Designing a minibinder against a Mucispirillum esterase

The target was an esterase from Mucispirillum, or possibly one domain of it. The site combined helical surface, rich in hydrophobic side chains and dotted with charges, with a neighboring loop.

Target sequence: MKYYYFHGYGSSPKALKADAMREILGESNVTAPDFNVSAEEVSELFDKLIEEIKPAAEEVCIVGSSLGGLYALYISAKTNCNVILLNPALMPMVVVPKVTKDVPVSDVITAQKLSLYAYENYNSSKVSVWVTNDQLINHEALTKAYFYKGLKEYKEFINAEASGHEFTGFKDVFEKYIKSGH

Starting 72-residue binder: GKAPHIARLIPLLVGTFRLLDKDPNNKDAQERLAMILKGLDKNVTPPSVTDDEEDKAEIDKIMRKVKAEEAK

Modelled complex:
Amino acid sequence: MKYYYFHGYGSSPKALKADAMREILGESNVTAPDFNVSAEEVSELFDKLIEEIKPAAEEVCIVGSSLGGLYALYISAKTNCNVILLNPALMPMVVVPKVTKDVPVSDVITAQKLSLYAYENYNSSKVSVWVTNDQLINHEALTKAYFYKGLKEYKEFINAEASGHEFTGFKDVFEKYIKSGH
Amino acid sequence: GKAPHIARLIPLLVGTFRLLDKDPNNKDAQERLAMILKGLDKNVTPPSVTDDEEDKAEIDKIMRKVKAEEAK
Repeated sequence: MKYYYFHGYGSSPKALKADAMREILGESNVTAPDFNVSAEEVSELFDKLIEEIKPAAEEVCIVGSSLGGLYALYISAKTNCNVILLNPALMPMVVVPKVTKDVPVSDVITAQKLSLYAYENYNSSKVSVWVTNDQLINHEALTKAYFYKGLKEYKEFINAEASGHEFTGFKDVFEKYIKSGH
Repeated sequence: GKAPHIARLIPLLVGTFRLLDKDPNNKDAQERLAMILKGLDKNVTPPSVTDDEEDKAEIDKIMRKVKAEEAK
């Protein structure tokens, strides 16, 4: 299984979750694209990722956090690769204003269009959603409404070790997931 | 729960975006978008202190009415 990490808004490919994945899987076994680029460059990056992933989709898993979760879902809808979505920003026009005011409205609308495409086109057998006690979003309500075709897996991590939008307990959860033969 | 209400808003949002893609100046679609986003925000926001304070204010209003009747 080849792993990708898609970071969220204001984060980077060198985030703590990406580092945790590299520690568990080995540094060469994790690809973490940089989404801190223009909207045109993000579109070009999506085209490149789709071309790379689609031929081997069964052997790819993207872990995506927040906005990176939405991006991962969009790529999975295009390629049928596996995804694990961490507190995903499924409705950017609702979610992004709760996190920041620095994103141009046009970028939020573009992200919302990606969300609506994924809503209609995702493969339920490929999508796992992992959520915490996120202070910003009721993920249970949103996930149940959004994923009308169903999900491969839905897990809540509500203990103090995994709490908050940042999913600070991700490393331990992911390590157990990998050790259990995933 | 909130999931059945939200589940109806998302298809409406898809349709509204299609209308706006064809005509960004469609006033009816712009108004629908604003209403749908407000409904989504209300239903995906975790329960807040504001909701509790609204309940407390109503309870306080009821208790004041009861106290006034008892004073008669």

All structures and binding effects here were computed, and none was measured. The binder met the target through its first two helices and the loop after them. Each round mutated the working design, the best so far, and was compared with it.

Round one changed binder arginine 18 to glutamate, where the arginine had formed a salt bridge with target Glu120. Predicted affinity fell. The new side chain put negative charge beside negative charge, probably turning attraction into repulsion, so the arginine stayed.

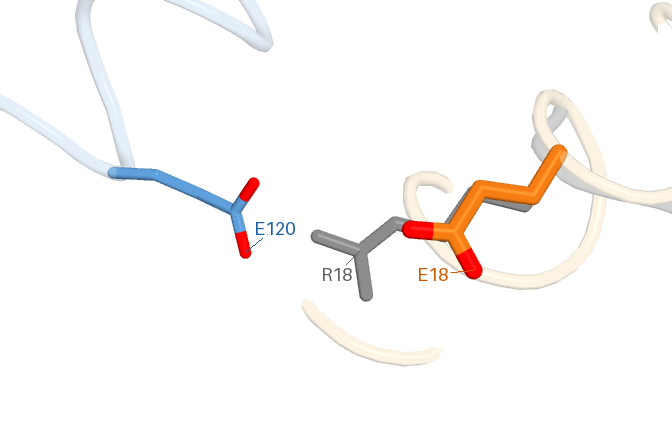
Arginine 18 to glutamate beside target Glu120, with the old side chain gray, the new one orange and target residues blue. Dashes in these pictures mark polar contacts in a single prediction; some don't hold up in repeat predictions, and the text doesn't count them.

Round two changed aspartate 21 to asparagine, at a salt bridge with target Lys113. The modelled interaction was about as strong as before. Asparagine only grazed the lysine, suggesting that this bridge was dispensable. The mutation was not kept.

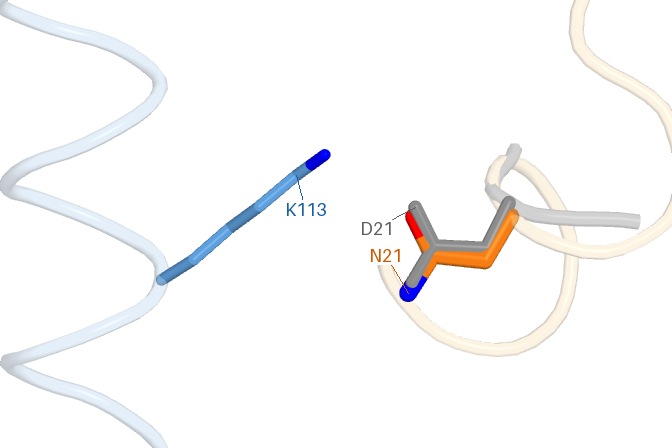
Aspartate 21 to asparagine, with target Lys113.

Round three tested the same Lys113 partner by changing aspartate 21 to valine. This underperformed in silico and was dropped. Valine also only grazed the lysine, while binder Leu13 shifted from target Leu116 to Met91. Since asparagine had lost the bridge harmlessly, the likelier cost was a nonpolar, beta-branched residue at this helical position.

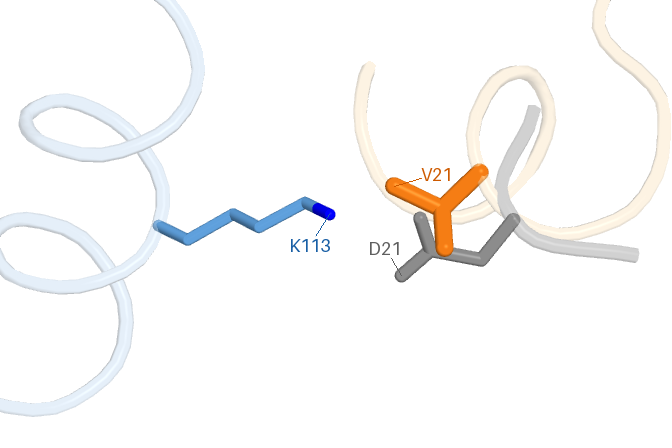
Aspartate 21 to valine, with target Lys113.

Round four combined proline 46 to lysine with methionine 63 to glutamate. The proline had rested against target Leu136 and Ile137, while the methionine, in the third helix, had no lasting target contact. The modelled interaction got stronger, and both mutations entered the working design. Lys46 made a backbone-to-backbone hydrogen bond with Leu136, while Glu63 stayed clear of the target. Unlike proline, lysine has a backbone NH to donate, which may have helped, but neither mutation was tested alone.

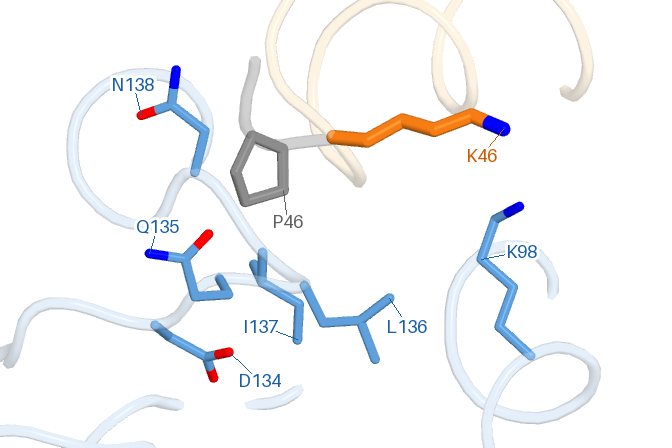
Proline 46 to lysine, with target Lys98 and loop residues Asp134 through Asn138.

Round five paired methionine 35 to lysine in the second helix with valine 49 to isoleucine in the loop. Neither original residue held a steady contact. Predicted affinity was essentially unchanged, and the pair was left behind. The replacements did not engage the target either, which may explain the indifference.

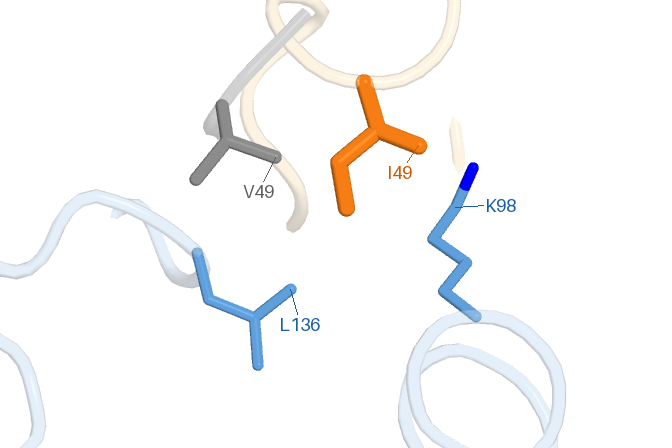
Valine 49 to isoleucine, with target Lys98 and Leu136 and the old binder laid onto the new pose.

Round six changed glutamate 53 to lysine, at a third-helix position off the interface. The variant performed about equally in silico and was not adopted. The lysine found no partner, so the reversed charge apparently mattered little.

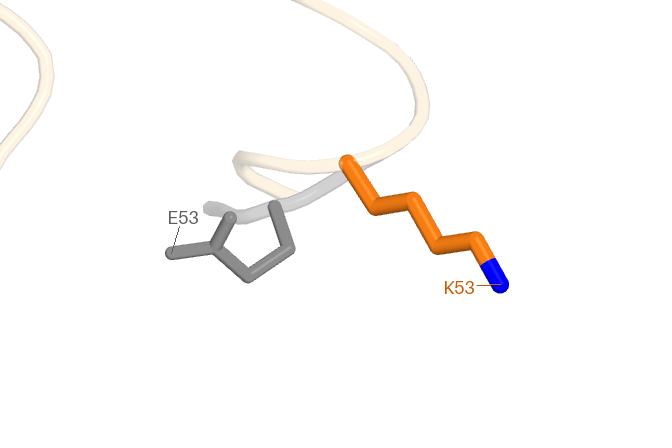
Glutamate 53 to lysine, with no target residue close enough to draw.

Round seven changed proline 4 to glutamate, early in the first helix, where the proline had no regular contact with the target. This was predicted to improve binding and was carried forward. Glutamate gained no contact to explain the result, though negative charge near a helix's amino end can stabilize it.

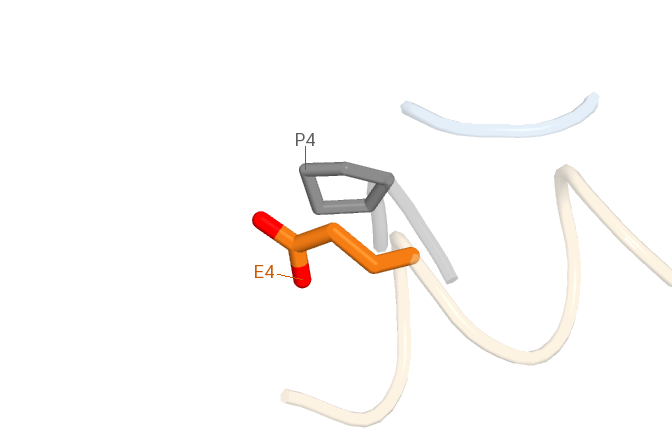
Proline 4 to glutamate, with no target residue close enough to draw.

Round eight combined isoleucine 6 to leucine with valine 14 to phenylalanine. The isoleucine had lain against target Ala141, Leu142 and Ala145, and the valine against Leu116 and Tyr119. Predicted affinity fell sharply, and both were discarded. Leu6 retained only Ala141, while Phe14 additionally reached Met91, Ser115 and Tyr146. The ring may have crowded the interface, or the lost packing at position 6 may have been responsible.

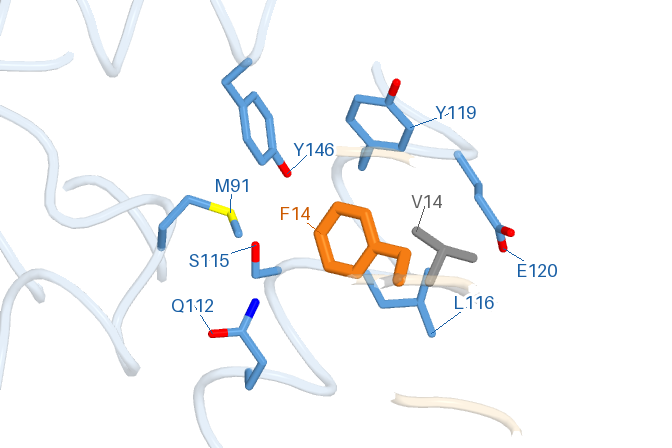
Valine 14 to phenylalanine, with target Met91, Ser115, Leu116, Tyr119 and Tyr146.

Round nine changed leucine 13 to glutamine, where the leucine touched target Leu116. The modelled interaction got weaker, so leucine remained. Glutamine still reached Leu116, but its polar amide was probably a poorer match for that hydrophobic neighbor.

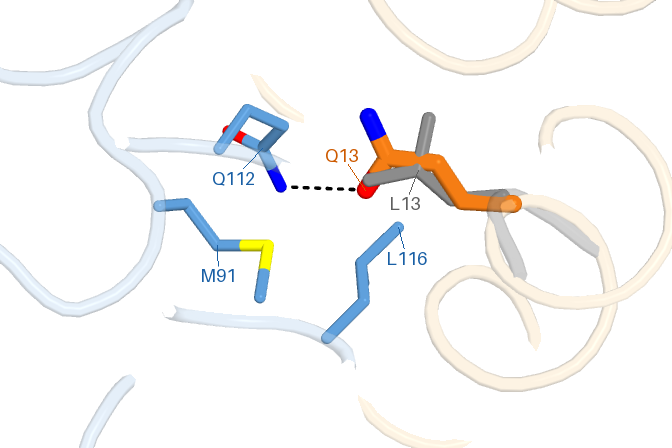
Leucine 13 to glutamine, with target Met91, Gln112 and Leu116.

Round ten changed alanine 3 to threonine, where the alanine met target Ala141 and Lys144. Predicted affinity held about level, and the working design stood. Threonine kept Lys144 and traded Ala141 for Tyr148, apparently an even exchange.

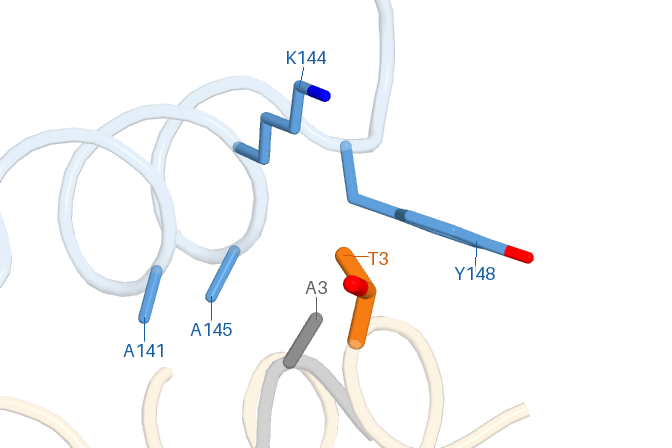
Alanine 3 to threonine, with target Ala141, Lys144, Ala145 and Tyr148.

Round eleven joined leucine 13 to isoleucine with valine 44 to isoleucine. Leu13 had touched target Leu116, while Val44 had leaned on Leu142 and hydrogen-bonded backbone to backbone with Asn138. The pair underperformed badly in silico and was dropped. Those contacts survived, and Ile44 added target Val94, so contacts did not explain the loss. Altered branching at 13 or extra bulk at 44 might have strained the fit.

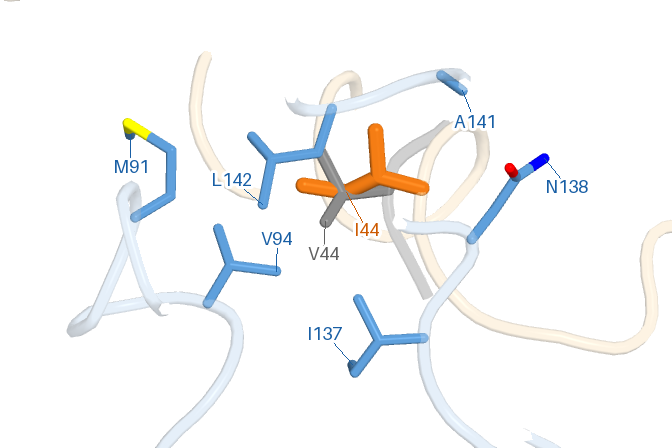
Valine 44 to isoleucine, with target Val94, Asn138 and Leu142.

Round twelve combined isoleucine 6 to phenylalanine with leucine 33 to valine. Ile6 had nestled against target Ala141, Leu142 and Ala145, whereas Leu33 had only brushed Met93. The combination was predicted to impair binding and was set aside. Phe6 merely skimmed Ala145, and Val33 lost touch with the target. Poorer packing at position 6 was a plausible cause, as in round eight, though again a second mutation clouded the answer.

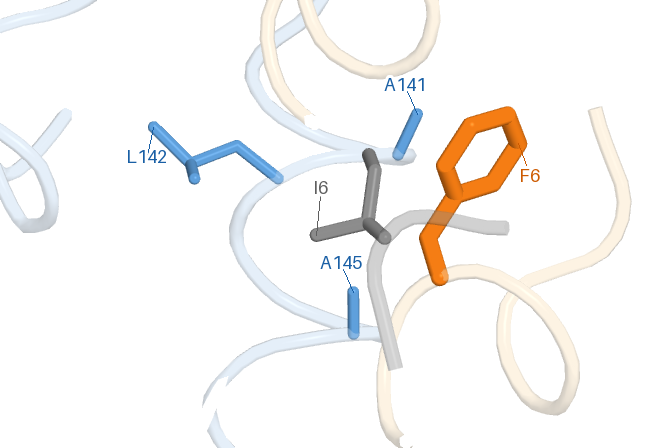
Isoleucine 6 to phenylalanine, with target Ala141, Leu142 and Ala145.

Round thirteen paired phenylalanine 17 to tryptophan with leucine 40 to phenylalanine. Phe17 had sat against target Met93, Gln112, Lys113 and Leu116, while Leu40 lightly touched Met91 and Val94. The modelled interaction got much weaker, and neither was kept. Trp17 added Ile109 and Phe40 pressed more closely on its neighbors, but binder Val14 lost Leu116 and Asp41 lost Val94. One or both larger side chains may have wedged the surfaces apart.

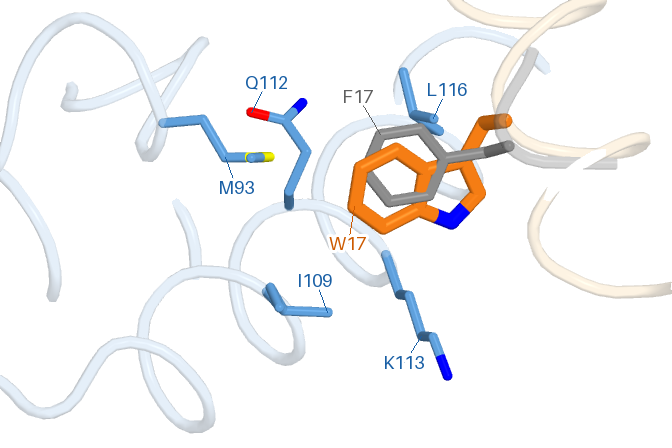
Phenylalanine 17 to tryptophan, with target Met93, Ile109, Gln112, Lys113 and Leu116.

Round fourteen changed glutamate 58 to tyrosine, at a third-helix position without a stable target contact. Predicted affinity rose, and the mutation joined the working design. Tyrosine did not engage the target either, although binder Leu40 gained contact with Val94 and Ala3 lost Lys144. Any benefit was presumably indirect, and the contacts left its cause unclear.

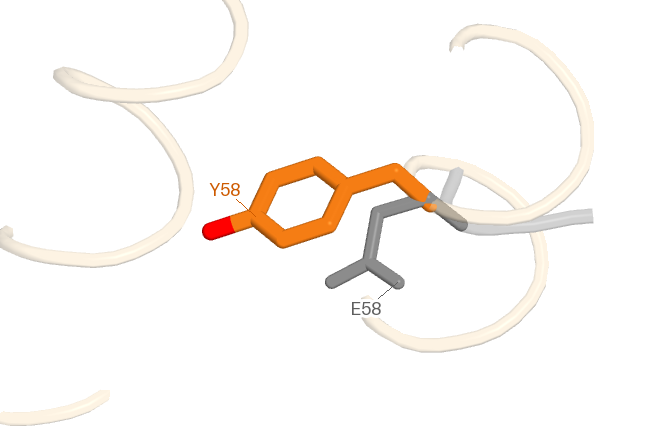
Glutamate 58 to tyrosine, with no target residue close enough to draw.

Round fifteen changed lysine 2 to arginine, where the lysine just brushed target Asn138 and Ala141. The variant underperformed in silico, so lysine stayed. Arginine made the same faint contacts and binder Ala3 regained Lys144, leaving no evident explanation.

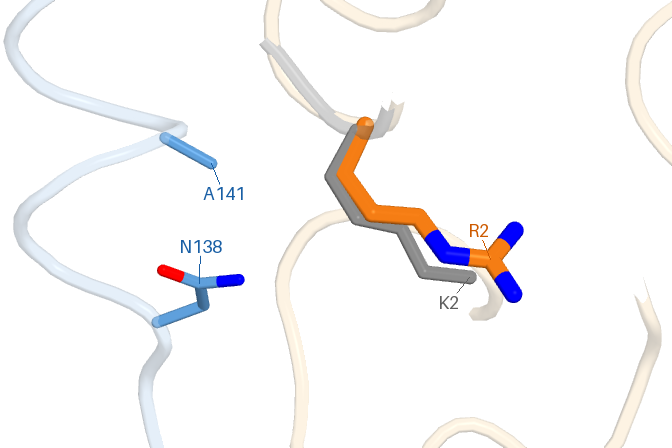
Lysine 2 to arginine, with target Asn138 and Ala141.

Round sixteen changed lysine 46 to isoleucine. By then the lysine lay along target Gln135 through Asn138, hydrogen-bonding to Asn133 and the Asp134 backbone besides its backbone bond with Leu136. Predicted affinity dropped steeply, and lysine was retained. The variant could not be placed reliably on the target, so its contacts were unknown. Isoleucine also has a backbone NH, which suggested that lysine's long, hydrogen-bonding side chain mattered too.

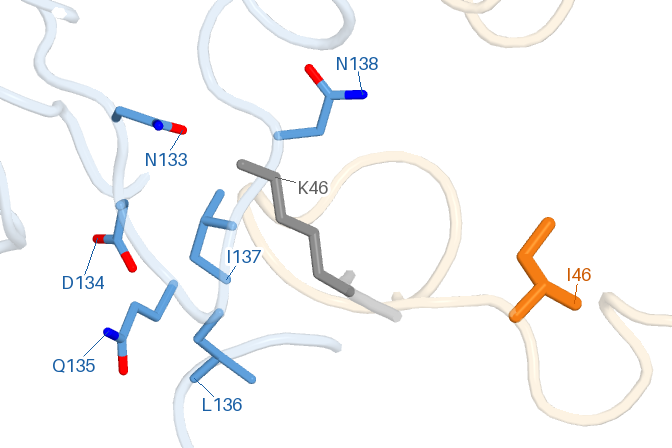
Lysine 46 to isoleucine, with the variant laid onto the earlier design's pose beside target Asn133 through Asn138.

The best design overall came from round fourteen, carrying proline 4 to glutamate, proline 46 to lysine, glutamate 58 to tyrosine and methionine 63 to glutamate. It far outperformed the start in silico, with a confidently predicted interface.

Final sequence: GKAEHIARLIPLLVGTFRLLDKDPNNKDAQERLAMILKGLDKNVTKPSVTDDEEDKAYIDKIERKVKAEEAK

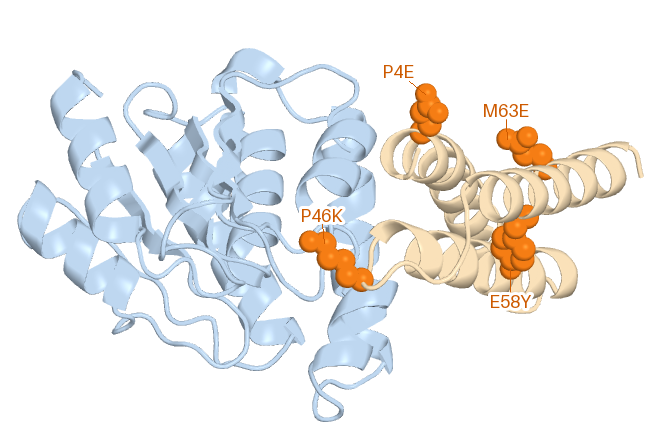
The whole final complex, with the target pale blue, the binder pale orange and side chains that differ from the start as orange spheres.

What, then, did this target want? The predictions favored a hydrophobic first-helix face of binder Ile6, Ile10, Leu13, Val14 and Phe17, covering target Met91, Met93, Leu116, Tyr119, Leu142, Ala145 and Tyr146. From the second helix, Leu37 and Leu40 met target Met93 and Val94, and Asp41 paired with Lys98, although Ile10, Leu37 and Asp41 were never varied. The predictions also favored positive charge at binder position 18 opposite Glu120, a polar residue at 21, and Val44 and Lys46 hydrogen-bonding along the target loop. Glu4 and Tyr58 were favored without lasting target contacts.

They argued against negative charge at 18, glutamine at 13, valine at 21, arginine at 2 and especially isoleucine at 46. Enlarging or reshaping the hydrophobic contact residues was also disfavored, though that evidence came from paired mutations. On this surface, touching more of the target did not by itself raise predicted affinity.